Client: Which surface of Streptomyces SlyX does this minibinder cover?

Target: MPRSTDRQADPAAATASLAAEAALLEGRLRLLREAIDTVDARIDVVSEALRQLQHAVALPAEGRKHPGETDGARLDHSTRPDRP

Starting binder: DSAAEILEAILKRIERSLNILEAALPEMDEPLKEIKPEIEEISESEEEEEISKIKKKLRADKRAFKSLRAKIKKLKRILKELLRENKKKKKKKD

Structure prediction before any mutation:
């Protein structure tokens, strides 16, 4: 049973085949871009948490590095309670 | 201490995710190699422009991988130093 379009000799069939493959590749690219953006966001979270930890190590007398902040609580005696 | 160890575990998990994504890149290159000969015959088609856009986006993603790996390497260095300092403090208390 011959196909109505022959990929080897028919320019219209070749064009349709390329369009289908391009659409599949674009879908894969979207998923990849979303995953890259997710990884980038996770890196930013770690980077911010590490920056806060470095400041806590530099100021051990305040005791900020010990208590409930590591239990998932946010900064609770800062006058600027920005929390990511 | 435990905060630095938690961050190290999270960073390792992020790096594993990045490795998995980067391993998927050849899955994108293979279809493009198969398309290339047909594209050269139809160089002025709309499909050629779409494939060219896909290649550009893929190159941008590859550059993004390099940038993310550099960020991870920098964070690993900082964490390594913090963990080394924590070990020194524990040893002095012993």
């Amino acid at each position: 049973m011959p196909r109505s379009t022959d990929r080897q000799a028919d320019p219209a069939a070749a064009t349709a085949s390329l369009a289908a493959e391009a659409a599949l590749l674009e879908g894969r690219l979207r998923l990849l871009r979303e995953a890259i953006d997710t990884v980038d966001a996770r890196i930013d979270v770690v980077s911010e948490a590490l920056r806060q930890l470095q400041h806590a190590v530099a100021l051990p007398a305040e005791g900020r590095k010990h208590p409930g902040e590591t239990d998932g609580a946010r900064l609770d005696h800062s006058t600027r309670p920005d929390r990511p | 201490d435990s905060a630095a160890e938690i961050l190290e575990a999270i960073l390792k998990r992020i790096e594993r995710s990045l490795n998995i994504l980067e391993a998927a890149l050849p899955e994108m290159d293979e279809p493009l190699k198969e398309i290339k000969p047909e594209i050269e015959e139809i160089s002025e088609s709309e499909e050629e422009e779409e494939i060219s856009k896909i290649k550009k986006k893929l190159r941008a993603d590859k550059r993004a991988f390099k940038s993310l790996r550099a960020k991870i390497k920098k964070l690993k260095r900082i964490l390594k130093e913090l963990l080394r300092e924590n070990k020194k403090k524990k040893k002095k208390k012993d």

Consultant: Its two helices cover a mostly hydrophobic stripe, bordered by charges, along one long target helix. All structures and outcomes here are computed, not measured.

Client: What do the binder changes L21F, I72V and K91A do?

Consultant: The variant ranks lower than the start. Phe21 keeps target Ala35 but loses Leu32, suggesting a poorer fit. Val72 still meets target Ile43, and position 91 has no steady contact either way.

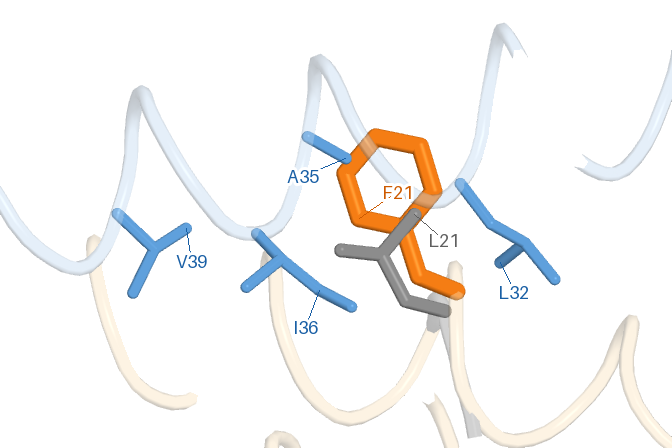
L21F beside target Leu32, Ala35 and Ile36, with the old side chain gray, the new orange and target residues blue. Each close-up shows one of several predicted models, with close polar atoms joined by dashes; the discussion ignores those that don't recur across predictions.

Client: And L58P with L75N?

Consultant: They underperform in silico. Pro58 loses target Leu29 and may distort its helix. Asn75 hydrogen-bonds to target Ser47, but puts a polar group against Leu50.

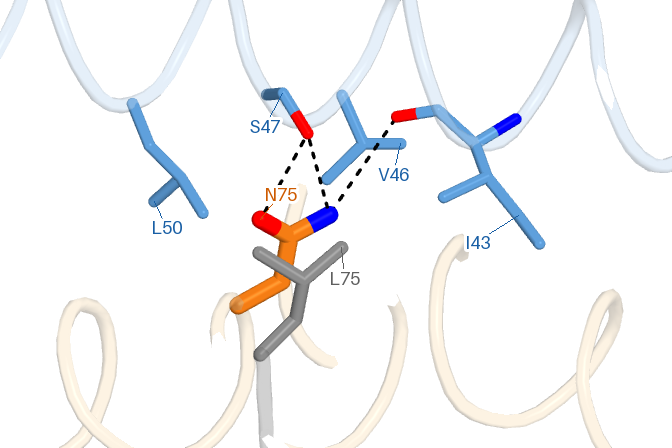
L75N near target Ser47 and Leu50.

Client: What about M28L and D61I?

Consultant: This pair comes out ahead in the prediction and becomes the incumbent. Ile61 trades a salt bridge to target Arg33 for contact with Leu29, keeping Leu32 and Ile36. That greasy patch plausibly prefers isoleucine to aspartate. The credit may be shared with Leu28, which keeps target Arg28 and Leu29 while losing Leu25.

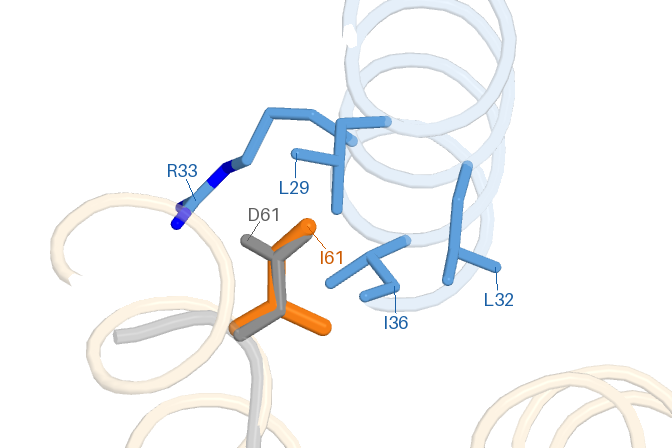
D61I among target Leu29, Leu32, Arg33 and Ile36.

Client: Suppose we add L28F and L75M.

Consultant: The ranking hardly moves, so neither is kept. Phe28 additionally reaches target Leu32, and Met75 target Val46, without evident benefit.

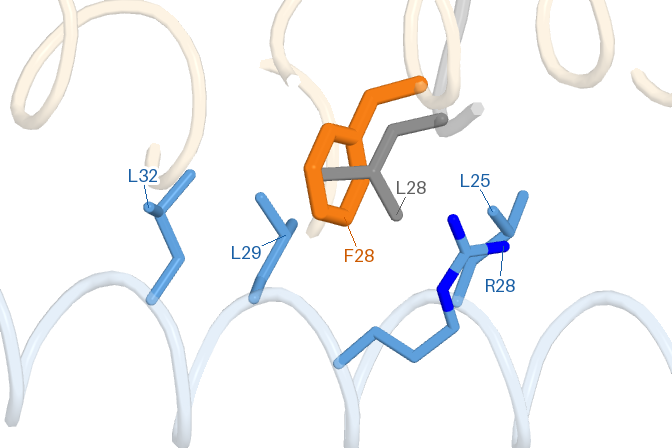
L28F near target Arg28, Leu29 and Leu32.

Client: How do L68N and A70G fare?

Consultant: They are computed to be unfavorable. Asn68 loses leucine's hydrophobic contact with target Val39. Position 70 has no steady partner, but glycine may loosen the helix.

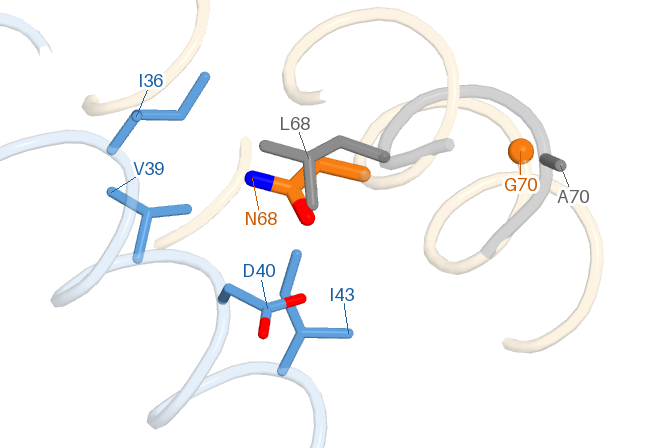
L68N and A70G with target Val39, Asp40 and Ile43.

Client: And L21F, K71R and I78K?

Consultant: That variant ranks far lower. The binder shifts: position 71 exchanges its salt bridge to target Asp40 for proximity to the like-charged Arg28, and position 78 leaves target Leu50 and Gln54 for Leu18. Phe21 moves to target Leu29 and Arg33. No single change can be blamed.

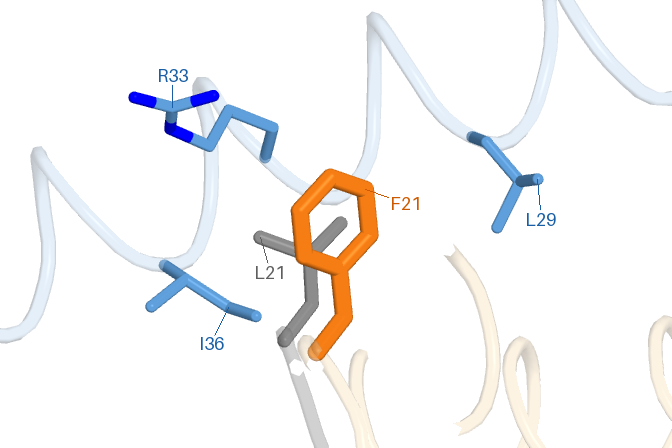
L21F near target Leu29, Arg33 and Ile36, with the old binder overlaid on the new pose.

Client: What happens with L18Q and K57G?

Consultant: They come out far behind in the prediction, in a different pose. Binder position 18 loses its light touch on target Val39, and position 57 its salt bridge to target Glu26. Glycine's flexibility may contribute.

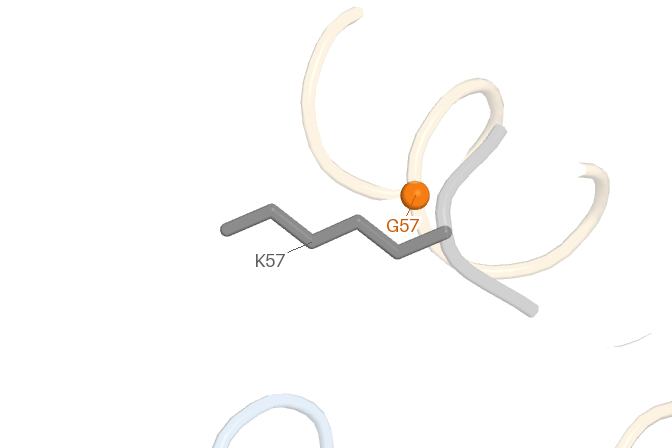
K57G, with the old binder overlaid on the new pose and no target residue close enough to draw.

Client: How about L7M, I42W and L68R?

Consultant: They underperform heavily in silico. Met7 adds target Leu53 and Arg68 pairs with target Asp40, but Arg68 loses target Val39 and Trp42 loses target Thr15. A new salt bridge apparently cannot offset disrupted packing.

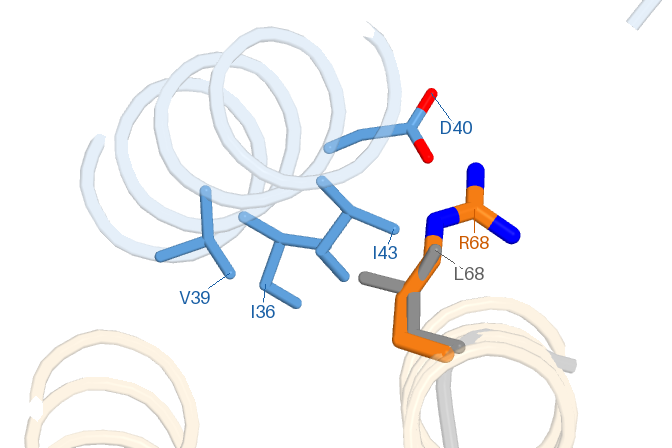
L68R near target Val39, Asp40 and Ile43.

Client: And L21I, L25D and E38Q?

Consultant: By the model, this variant is much less likely to bind. It cannot be placed reliably, so there are no new contacts to interpret. Binder Leu21 and Leu25 in the incumbent border target Leu32, where aspartate may be unwelcome, and E38Q removes a charge paired with target Arg7.

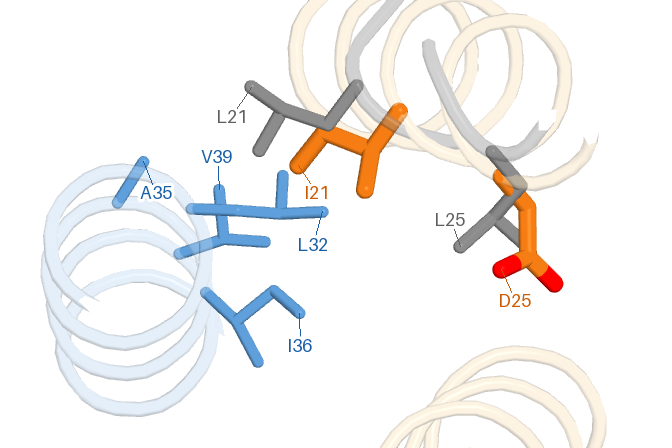
L21I and L25D overlaid on the earlier pose, near target Leu32, Ala35 and Ile36.

Client: What of E41Y and A60Q?

Consultant: They rank about level with the incumbent, which stays. Before and after, position 41 has no steady partner and position 60 only grazes target Arg33.

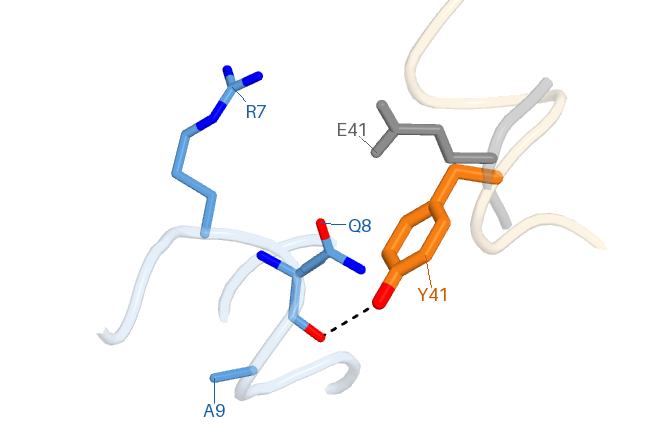
E41Y with target Arg7, Gln8 and Ala9.

Client: What about A3L, K57R and K89L?

Consultant: The variant outperforms the incumbent in silico and replaces it. Lys89 has no steady contact, whereas Leu89 lies against target Leu53, Gln54 and Val57, plausibly extending the hydrophobic seam. Leu3 retains target Leu53, and Arg57 the bridge to target Glu26. Binder Ile61 now reaches target Ala22 and Leu25, suggesting that the second helix slides. The changes' separate contributions are unknown.

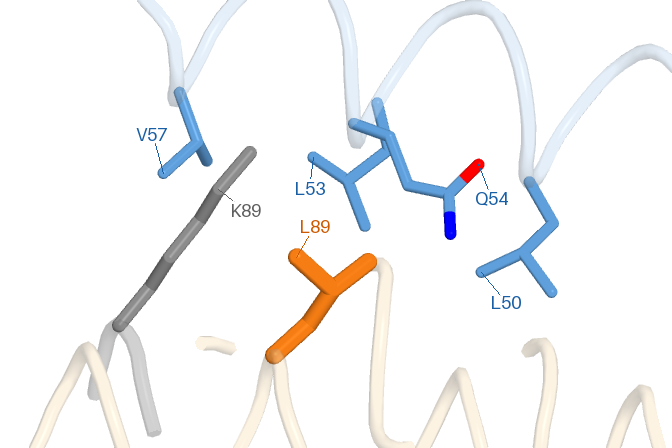
K89L near target Leu53, Gln54 and Val57, with the old binder overlaid on the new pose.

Client: On that background, how do L21F, I35L and K71R do?

Consultant: The prediction is essentially unchanged, and none is kept. Phe21 adds target Val39, Leu35 loses target Leu18, and Arg71 preserves the bridges to target Asp37 and Asp40. Phe21 and Arg71 thus seem tolerable in this setting.

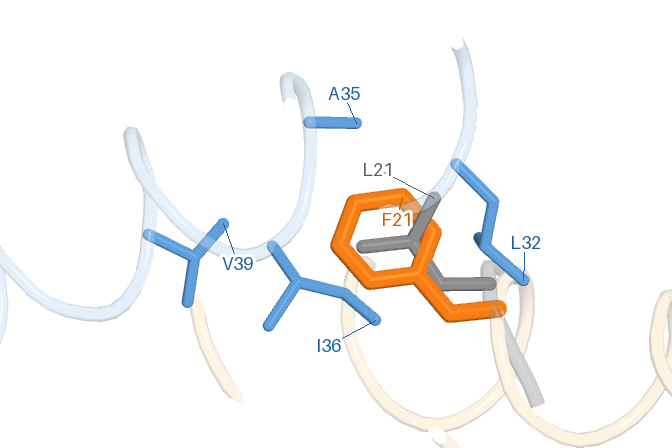
L21F among target Leu32, Ala35, Ile36 and Val39.

Client: And L11I, P31R and S52Q?

Consultant: They are computed to be strongly unfavorable. The pose changes, with position 31 leaving target Leu25 to form salt bridges with Asp40 and Asp44. Ile11 loses target Val46, while position 52 still lacks a steady partner.

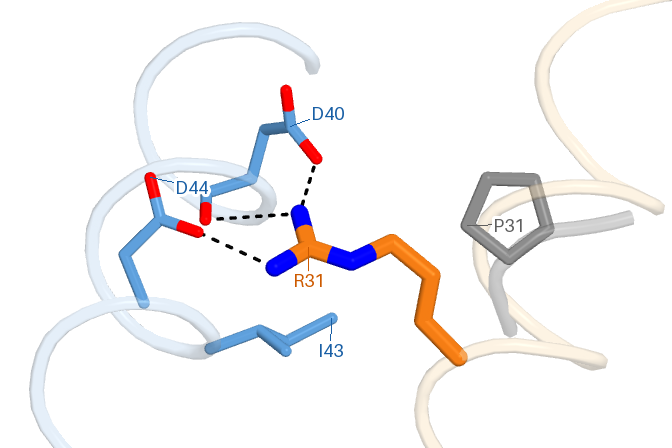
P31R near target Asp40, Ile43 and Asp44, with the old binder overlaid on the new pose.

Client: What if P31R comes with L21F?

Consultant: That also ranks far lower. Arg31 again pairs with those target aspartates in an altered pose, and Phe21 loses target Ala35 while gaining Leu29 and Arg33.

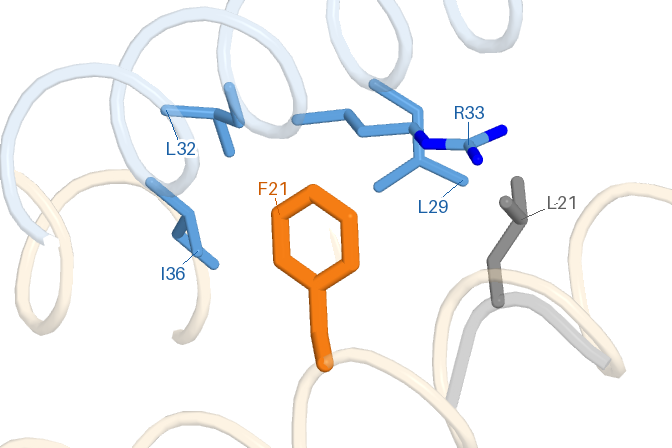
L21F near target Leu29, Leu32, Arg33 and Ile36, with the old binder overlaid on the new pose.

Client: How about R13Q and I42L?

Consultant: They come out about even in the prediction, so the incumbent stands. Gln13 gains a hydrogen bond to target Arg42, and Leu42 swaps target Thr15 for Pro11 while keeping Ala14 and Leu18.

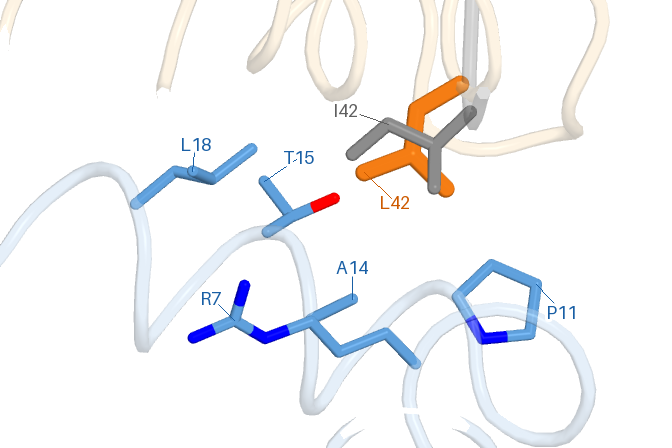
I42L near target Pro11, Ala14, Thr15 and Leu18.

Client: And P31R with I72V?

Consultant: The pair falls far behind in the prediction. Val72 leaves target Ile36, and Arg31 once more abandons target Leu25 for Asp40 and Asp44. P31R is never tried alone, but its recurrence suggests that arginine suits the Leu25 patch poorly and draws the binder into a less favorable pose.

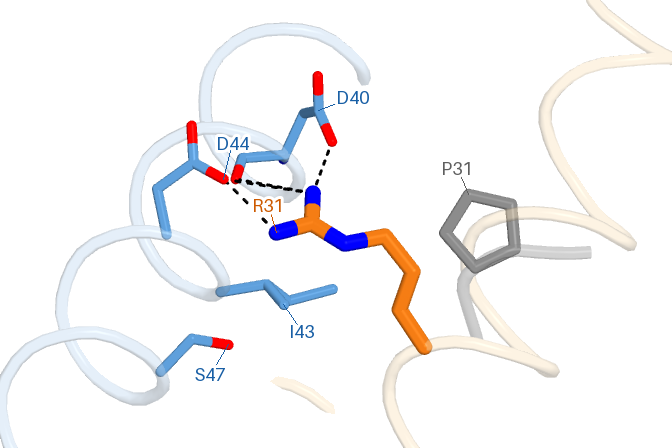
P31R near target Asp40, Ile43 and Asp44, with the old binder overlaid on the new pose.

Client: Which design is best overall?

Consultant: The one carrying A3L, M28L, K57R, D61I and K89L. It ranks far higher than the start, with a confidently predicted interface.

Final binder: DSLAEILEAILKRIERSLNILEAALPELDEPLKEIKPEIEEISESEEEEEISKIKKRLRAIKRAFKSLRAKIKKLKRILKELLRENKKLKKKKD

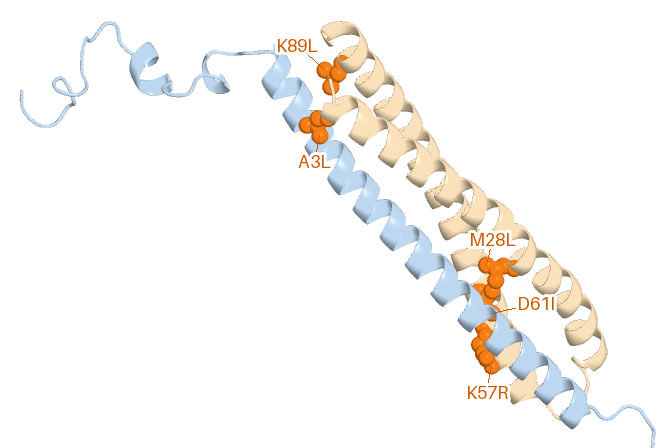
The final complex, with the target pale blue, the binder pale orange and side chains that differ from the start as orange spheres.

Client: So what does this target want from a binder?

Consultant: The predictions favor hydrophobic side chains along the whole stripe. On the binder's first helix, Leu3 and Leu7 cover the target around Leu50 and Leu53, Leu21 meets target Leu32 and Ile36, and Leu28 meets target Leu29. Binder Pro31 and Leu32 rest on target Leu25, while Ile35, Ile39 and Ile42 surround target Leu18.

On the second helix, they favor aliphatic residues at 61, 68, 75 and 89, with positive charges at 57, facing target Glu26, and at 71, facing target Asp37 and Asp40.

They disfavor arginine at binder position 31, polar replacements along the hydrophobic seam, and new glycines or prolines within the helices, although each lesson comes from combined changes. An extra salt bridge or hydrogen bond appears to be a poor trade when it costs hydrophobic packing.